Researcher: The target is a histidine phosphatase family protein from Bacillaceae, possibly one domain of it: MEILIIRHGQSEADLLNVHEGRADFPLTDLGRNQAMNLAEYLKEYGDFDAIWTSTLSRASETAEIISKYINCSINYDDNLKERDNGILAGTPITNENKNSHYNMKPFECIQEGETDIEFRARAEAVLLRILDIQKIQVELLYYLMEV

The starting minibinder is: MLVIRITPGGKIEHFGDEEFDEETEELFEELEEAAKKMFEARKKYSEEEFKEIKEELSEEIEEIKEEIEEALKKDPGNGLAIMAIYVVFFLLLL

Predicted structure:
């Protein structure tokens, strides 16, 4: 089995130099062109069984563009969203706030956001669910054992 | 854009116009080496012998996971790397 993990194309938050988190910034025109270029590459790459995307528009639009070229099912899951950075979302990135998580303990978070513990648990749970749905089991182990 | 590809045998590749910092790249290399050791051991040893090797390698992989999690606190844009680590971890421990 083969897994591709894809970052969304450029978003408007990138141009504005603001924290993204759960703020729903759309793709730029460049971001859509990046997605189309990747889709053209993936079309030559091989067949895919499924795409899983977060529901944030920058991620879902990237996935939707790719799915048009490679013709596979698309699945949306809120639990694939990036870390919730709470009240930082949509605010300017500054030297003071760009490393807000750096000194936090695992049970601490930015106001209205996620702790490290919560984010890790959510990420692990959604990946296990996707692997189970896609029937990644003992048979995959045989493919991964090849040299 | 950044794409992380995880292939049979636990090989980790990435491509695109984005780069990881040196610390994160080193941690991916360490994780790939641990995955390769696990894969080779699974081919070479009996089921009983492999179980002991798997436990030893699983401890090494947990240490690498902890180091990557600490590195990612410095760069909140590394969410993709977190997902790749957990995919490799689950594939190796199943």
């Amino acid at each position: 089995m083969e897994i591709l993990i894809i970052r969304h194309g450029q978003s408007e938050a990138d141009l504005l130099n603001v924290h993204e988190g759960r703020a729903d910034f759309p793709l730029t025109d460049l971001g859509r062109n990046q997605a189309m270029n990747l889709a053209e590459y993936l079309k030559e790459y091989g067949d895919f069984d499924a795409i899983w995307t977060s529901t944030l528009s920058r991620a879902s639009e990237t996935a939707e563009i790719i799915s048009k070229y490679i013709n596979c099912s698309i699945n949306y899951d809120d639990n694939l969203k990036e870390r919730d950075n709470g009240i930082l979302a949509g605010t300017p990135i500054t030297n003071e706030n760009k490393n807000s998580h750096y000194n936090m303990k695992p049970f601490e978070c930015i106001q209205e956001g996620e702790t490290d513990i919560e984010f890790r648990a959510r990420a692990e749970a959604v990946l296990l669910r996707i692997l189970d749905i896609q029937k990644i089991q003992v048979e995959l182990l045989y493919y991964l054992m090849e040299v | 854009m950044l794409v992380i590809r995880i292939t049979p045998g636990g090989k980790i590749e990435h491509f695109g116009d984005e780069e990881f910092d040196e610390e994160t790249e080193e941690l991916f290399e360490e994780l790939e080496e641990a995955a390769k050791k696990m894969f080779e051991a699974r081919k070479k040893y009996s089921e009983e012998e492999f179980k002991e090797i798997k436990e030893e390698l699983s401890e090494e992989i947990e240490e690498i996971k902890e180091e990557i999690e600490e590195a990612l606190k410095k760069d909140p844009g590394n969410g993709l790397a977190i997902m790749a680590i957990y995919v490799v971890f689950f594939l190796l421990l199943l």

Modeller: All structures and binding changes here come from a computational model assessing predicted interfaces, and none is measured.

Researcher: What does K74E/L80D do to the binder?

Modeller: It is expected to reduce affinity. Lys74, in the binder's second helix, rests against target Tyr102, while Leu80, in the third, has no consistent partner. The variant cannot be placed reliably on the target. Losing the tyrosine contact or adding negative charge could be responsible. The starting design remains the current lead.

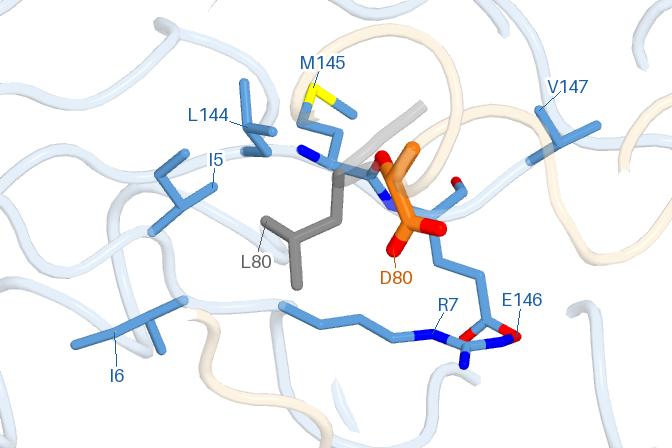
L80D near target Ile5, Arg7 and Leu144 to Val147, with the old side chain gray, the new one orange and target residues blue. Only one of the repeated predictions is pictured each time, with dashes for its possible hydrogen bonds; some don't hold up in repeat predictions, and the text doesn't count them.

Researcher: And E40H, in the first helix?

Modeller: Predicted binding is about the same, so it is not kept. Neither glutamate nor histidine makes a lasting target contact there. The pose shifts, bringing binder Val87 against target Ile5 and binder Phe90 against target Leu127, while binder Glu69 loses its packing with target Arg120.

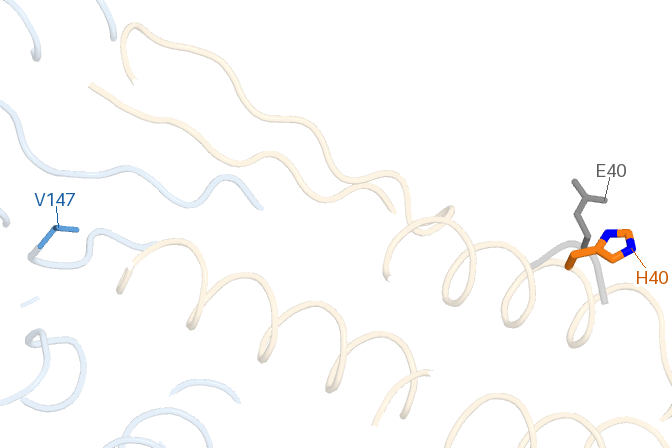
E40H, shown with target Val147.

Researcher: What about I4P/F39T?

Modeller: That is a far poorer predicted binder, with no reliable pose. Ile4, in the binder's first strand, hydrogen-bonds backbone to backbone with target Ile5. Proline lacks an amide hydrogen and distorts strands, so it probably disrupts this pairing. Phe39, in the first helix, has no regular target contact, though replacing it could affect the fold.

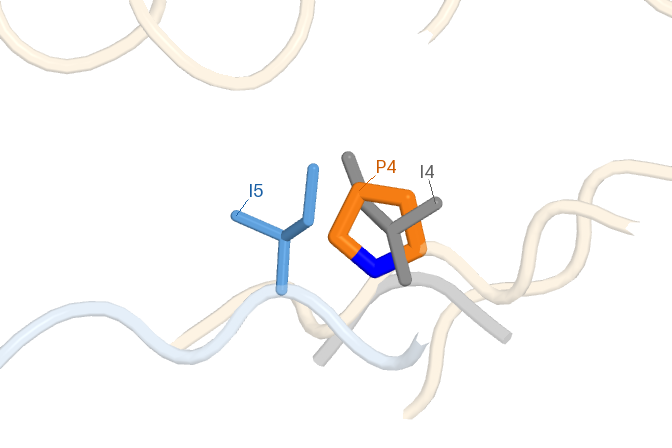
I4P, shown with target Ile5.

Researcher: How does I4P/R42I compare with the current lead?

Modeller: It too is expected to hurt greatly. Binder Arg42, in the first helix, has no consistent target partner, and again no dependable pose emerges. The shared proline is the likeliest cause, although neither variant isolates it.

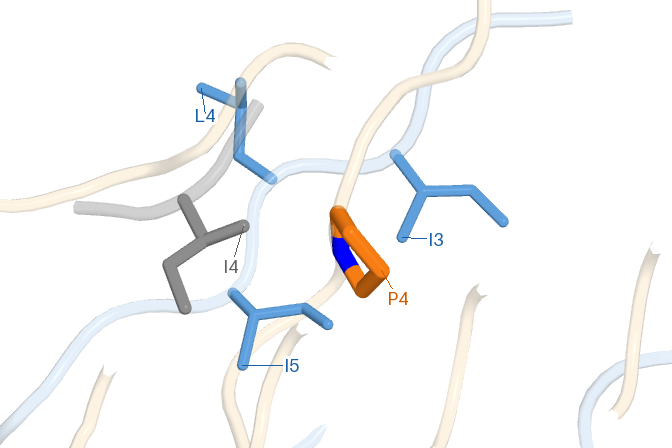
I4P with target Ile3, Leu4 and Ile5, the variant laid onto the earlier design's pose.

Researcher: What happens with Y86Q, in the third helix?

Modeller: It outperforms the starting design in silico and becomes the current lead. The tyrosine only grazes target Glu124, whereas the slimmer glutamine sits against target Ile5 in a shifted pose. Binder Glu62 takes over from Glu69 in a salt bridge with target Arg120, and binder Lys74 leaves target Tyr102. Like charges also approach: binder Lys65 nears target Arg120, and binder Glu69 nears target Asp116. Perhaps removing the ring lets the helix settle well enough to outweigh those costs.

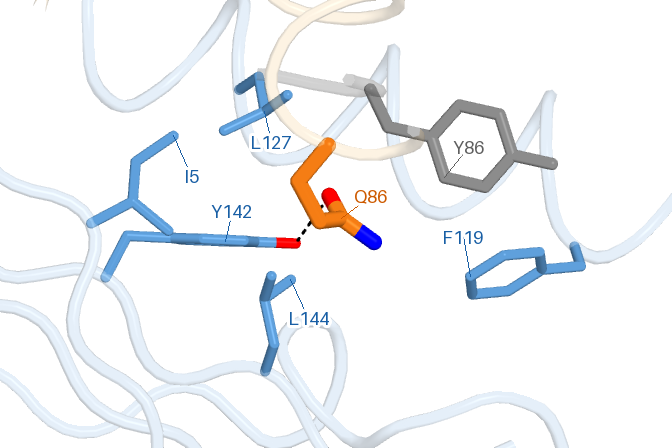
Y86Q with target Ile5, Phe119, Leu127, Tyr142 and Leu144, the old binder laid onto the new pose.

Researcher: And adding E62L/I82K to that?

Modeller: The pair is predicted to boost binding, and both are carried forward. In the second helix, Leu62 trades the salt bridge for packing against target Arg120, whose long side chain offers nonpolar surface, and binder Lys65 no longer crowds that charge. In the third helix, Ile82 has only glancing contacts, while Lys82 lies against target Val147, albeit near the positive target Arg7. Closer packing may explain the gain, but neither replacement can be credited alone.

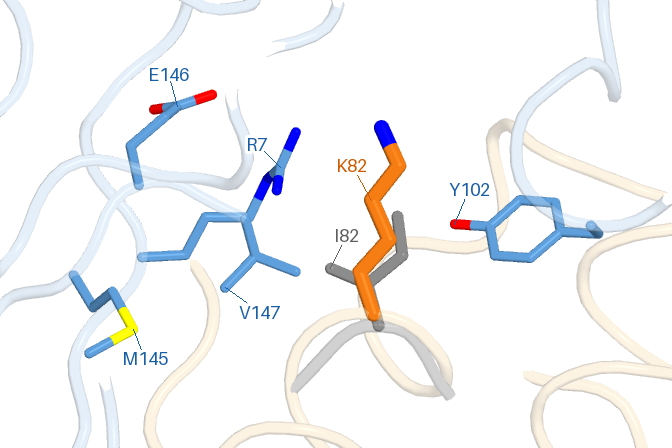
I82K with target Arg7, Tyr102 and Met145 to Val147.

Researcher: What does I6A do in the first strand?

Modeller: It is expected to reduce affinity sharply. Alanine keeps the backbone hydrogen bond to target Ile3, suggesting that isoleucine's bulk matters, perhaps by supporting the paired strands. Elsewhere, binder Thr7 gains contact with target Glu2, and binder Leu62 loses target Arg120.

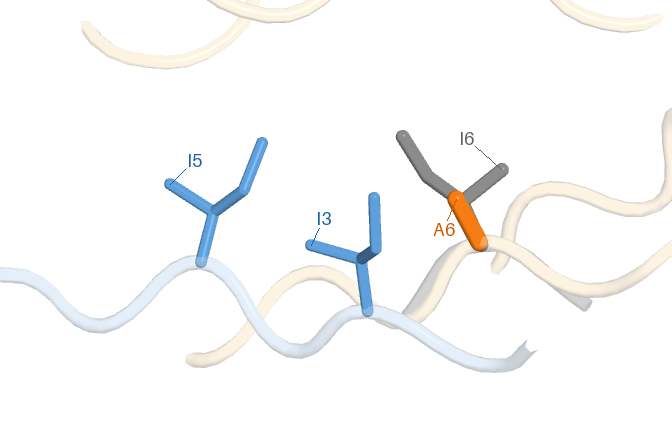
I6A with target Ile3 and Ile5.

Researcher: How about L93F, near the end of the third helix?

Modeller: It underperforms in silico. Leucine nestles among Glu124, Leu127, Leu128 and Leu131 on a target helix. Phenylalanine keeps the first two and reaches target Ala123, but gives up Leu128 and Leu131, so the flat ring seems to fit less well. Binder Lys82 and Gln86 gain target Glu146 and Leu144 respectively, while binder Leu62 again loses its contact.

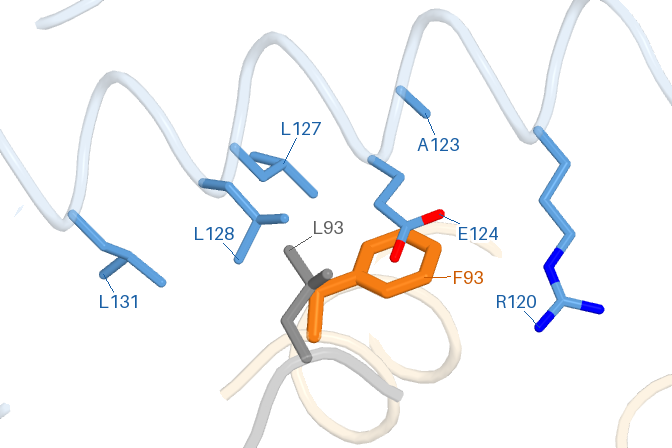
L93F with target Ala123, Glu124, Leu127, Leu128 and Leu131.

Researcher: And T7I/I85T?

Modeller: Together they are predicted to diminish binding. Position 7, in the first strand, only brushes target Met1 and Glu2 with either side chain. In the third helix, Thr85 loses isoleucine's faint contact with target Phe119, and binder Leu62 comes off target Arg120. These small differences don't clearly explain the result.

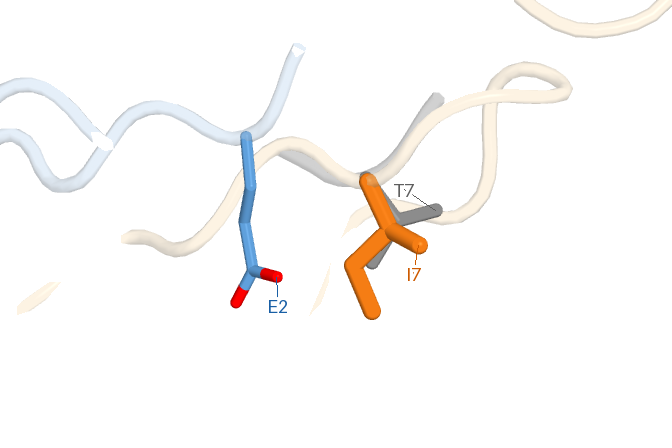
T7I, shown with target Glu2.

Researcher: What comes of I4H/P8A?

Modeller: A much poorer predicted binder. His4 loses the backbone hydrogen bond to target Ile5 and merely skims that strand. Pro8, in the following binder loop, leans on target Met1, which alanine does not. Binder Met1 also loses target Gly9, and binder Leu62 loses target Arg120. Loosened strand pairing is a plausible cause, with either replacement contributing.

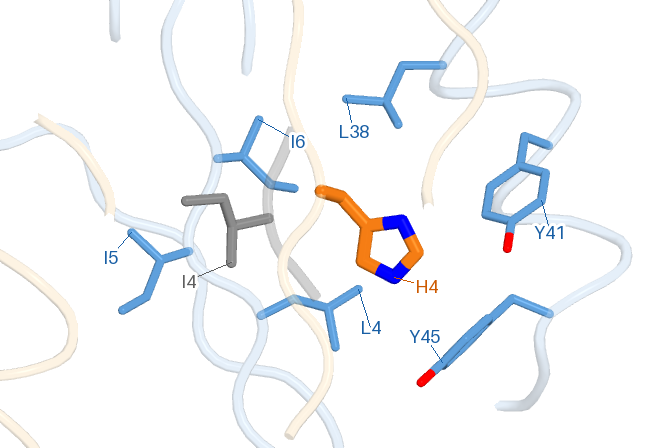
I4H with target Leu4 to Ile6, Leu38, Tyr41 and Tyr45, the old binder laid onto the new pose.

Researcher: What about K73R, in the second helix?

Modeller: Expected affinity is essentially unchanged, so the current lead stays. Both residues make a backbone hydrogen bond to target Asn99 and touch target Tyr102. Arginine adds a hydrogen bond to that tyrosine's backbone but drops target Asn103, apparently an even trade. Binder Leu62 loses its contact here too, so that loss alone is unlikely to explain the earlier setbacks.

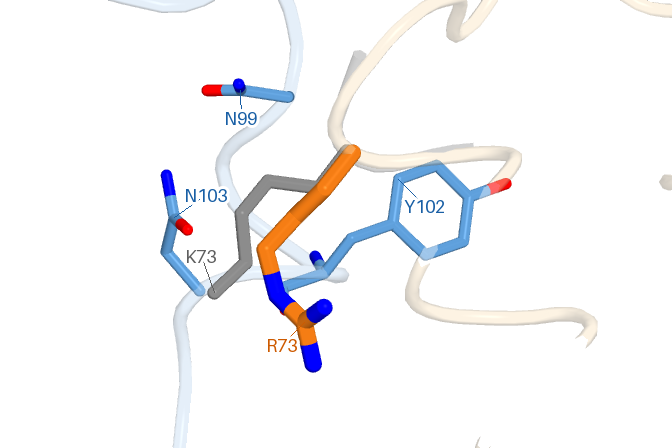
K73R with target Asn99, Tyr102 and Asn103.

Researcher: How does I4L fare?

Modeller: It is expected to hurt. The backbone hydrogen bond to target Ile5 survives, but Phe15, in the binder's second strand, parts from target Tyr41, as does binder Leu62 from target Arg120. Isoleucine branches next to the backbone, which favors strands, so shape may matter here as well as hydrophobicity.

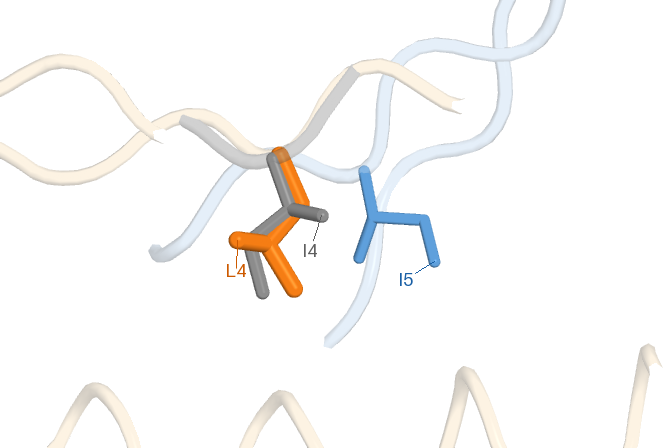
I4L, shown with target Ile5.

Researcher: And L93Y?

Modeller: This variant is a poorer predicted binder. Tyrosine hydrogen-bonds to target Glu124 and keeps target Leu128, but loses Leu127 and Leu131. Binder Pro76 and Phe90 gain contacts, while binder Lys65 loses its salt bridge to target Asp116, binder Phe89 leaves target Phe119, and binder Leu62 disengages. Both aromatic replacements give up target Leu131, suggesting that leucine better matches this patch.

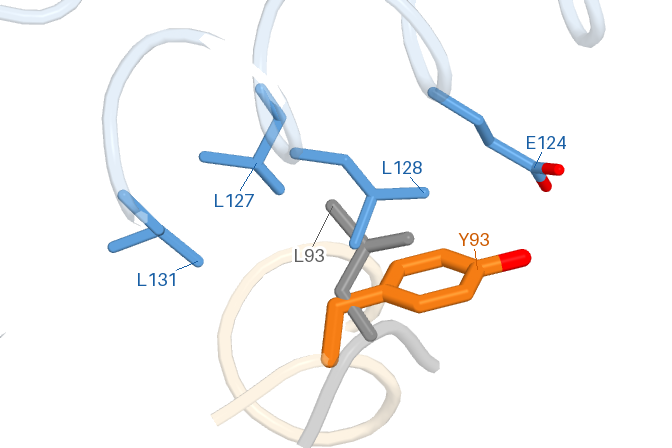
L93Y with target Glu124, Leu127, Leu128 and Leu131.

Researcher: What do G79H/F90Y do in the third helix?

Modeller: They are expected to enhance affinity and join the current lead. Gly79 scarcely reaches target Arg7, whereas histidine lies against it and forms a hydrogen bond. Binder Lys82 is also no longer close to that arginine's charge. Tyr90 retains phenylalanine's contacts with target Ile3 and Leu131. The new interactions arise at position 79, but no variant separates the two replacements.

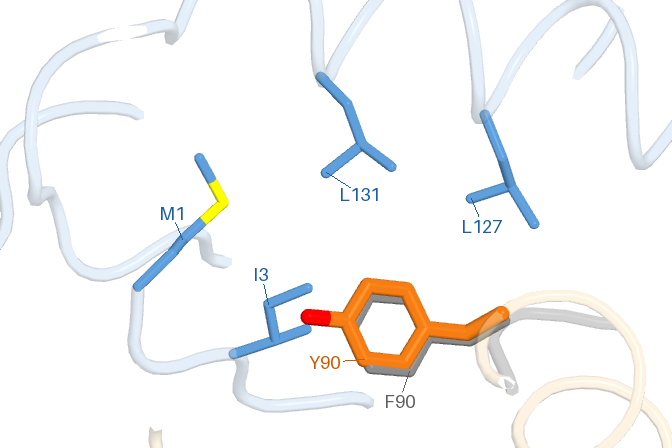
F90Y with target Met1, Ile3, Leu127 and Leu131.

Researcher: And I85Y/V87M, in the same helix?

Modeller: They are predicted to diminish binding greatly. Tyr85 exchanges a light touch on target Phe119 for a hydrogen bond to target Asp116 and contact with target Val147. Met87 loses valine's slight contact with target Ile5, and binder Lys82 is again near target Arg7. Repulsion or crowding might contribute, but the contacts don't account for so large a drop.

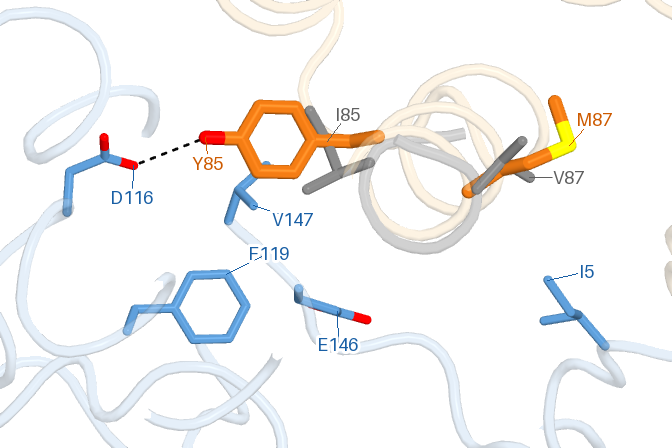
I85Y/V87M with target Ile5, Asp116, Phe119, Glu146 and Val147.

Researcher: Which design comes out best overall?

Modeller: The one carrying E62L/G79H/I82K/Y86Q/F90Y, a far better predicted binder than the start, with a confidently modelled interface: MLVIRITPGGKIEHFGDEEFDEETEELFEELEEAAKKMFEARKKYSEEEFKEIKEELSEEILEIKEEIEEALKKDPGNHLAKMAIQVVFYLLLL

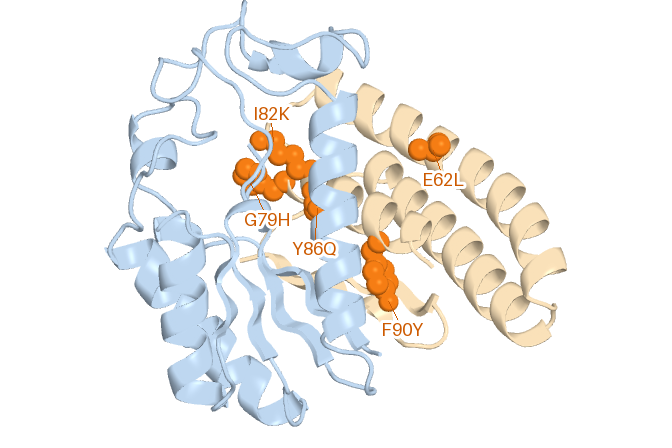
The whole final complex, with the target pale blue, the binder pale orange and side chains that differ from the start as orange spheres.

Researcher: So what does this target want from a binder?

Modeller: The predictions favor a strand that pairs with the target's own, with binder Leu2, Ile4 and Ile6 bonding to the backbones of target Arg7, Ile5 and Ile3. Isoleucine is preferred at binder positions 4 and 6 among the residues tried. Alongside, nonpolar binder Met1 and Val3 cover target Leu38, binder Phe15 meets target Tyr41, and positive binder Arg5 pairs with target Glu2.

In the helices, they favor binder Leu93 against the target's leucine patch, with aromatic binder Phe89 and Tyr90 nearby, and glutamine over tyrosine at position 86. Binder Leu62 on target Arg120 and binder Lys82 on target Val147 are favored as a pair, as is hydrogen-bonding His79 together with Tyr90. Either lysine or arginine serves at binder position 73.

The predictions disfavor leucine at binder position 4, alanine at 6 and aromatic rings at 93, along with the variants containing Pro4 or His4 and the pairs K74E/L80D, T7I/I85T and I85Y/V87M. An extra hydrogen bond alone does not ensure better predicted binding, and preserving strand pairing and snug nonpolar packing appears to matter more.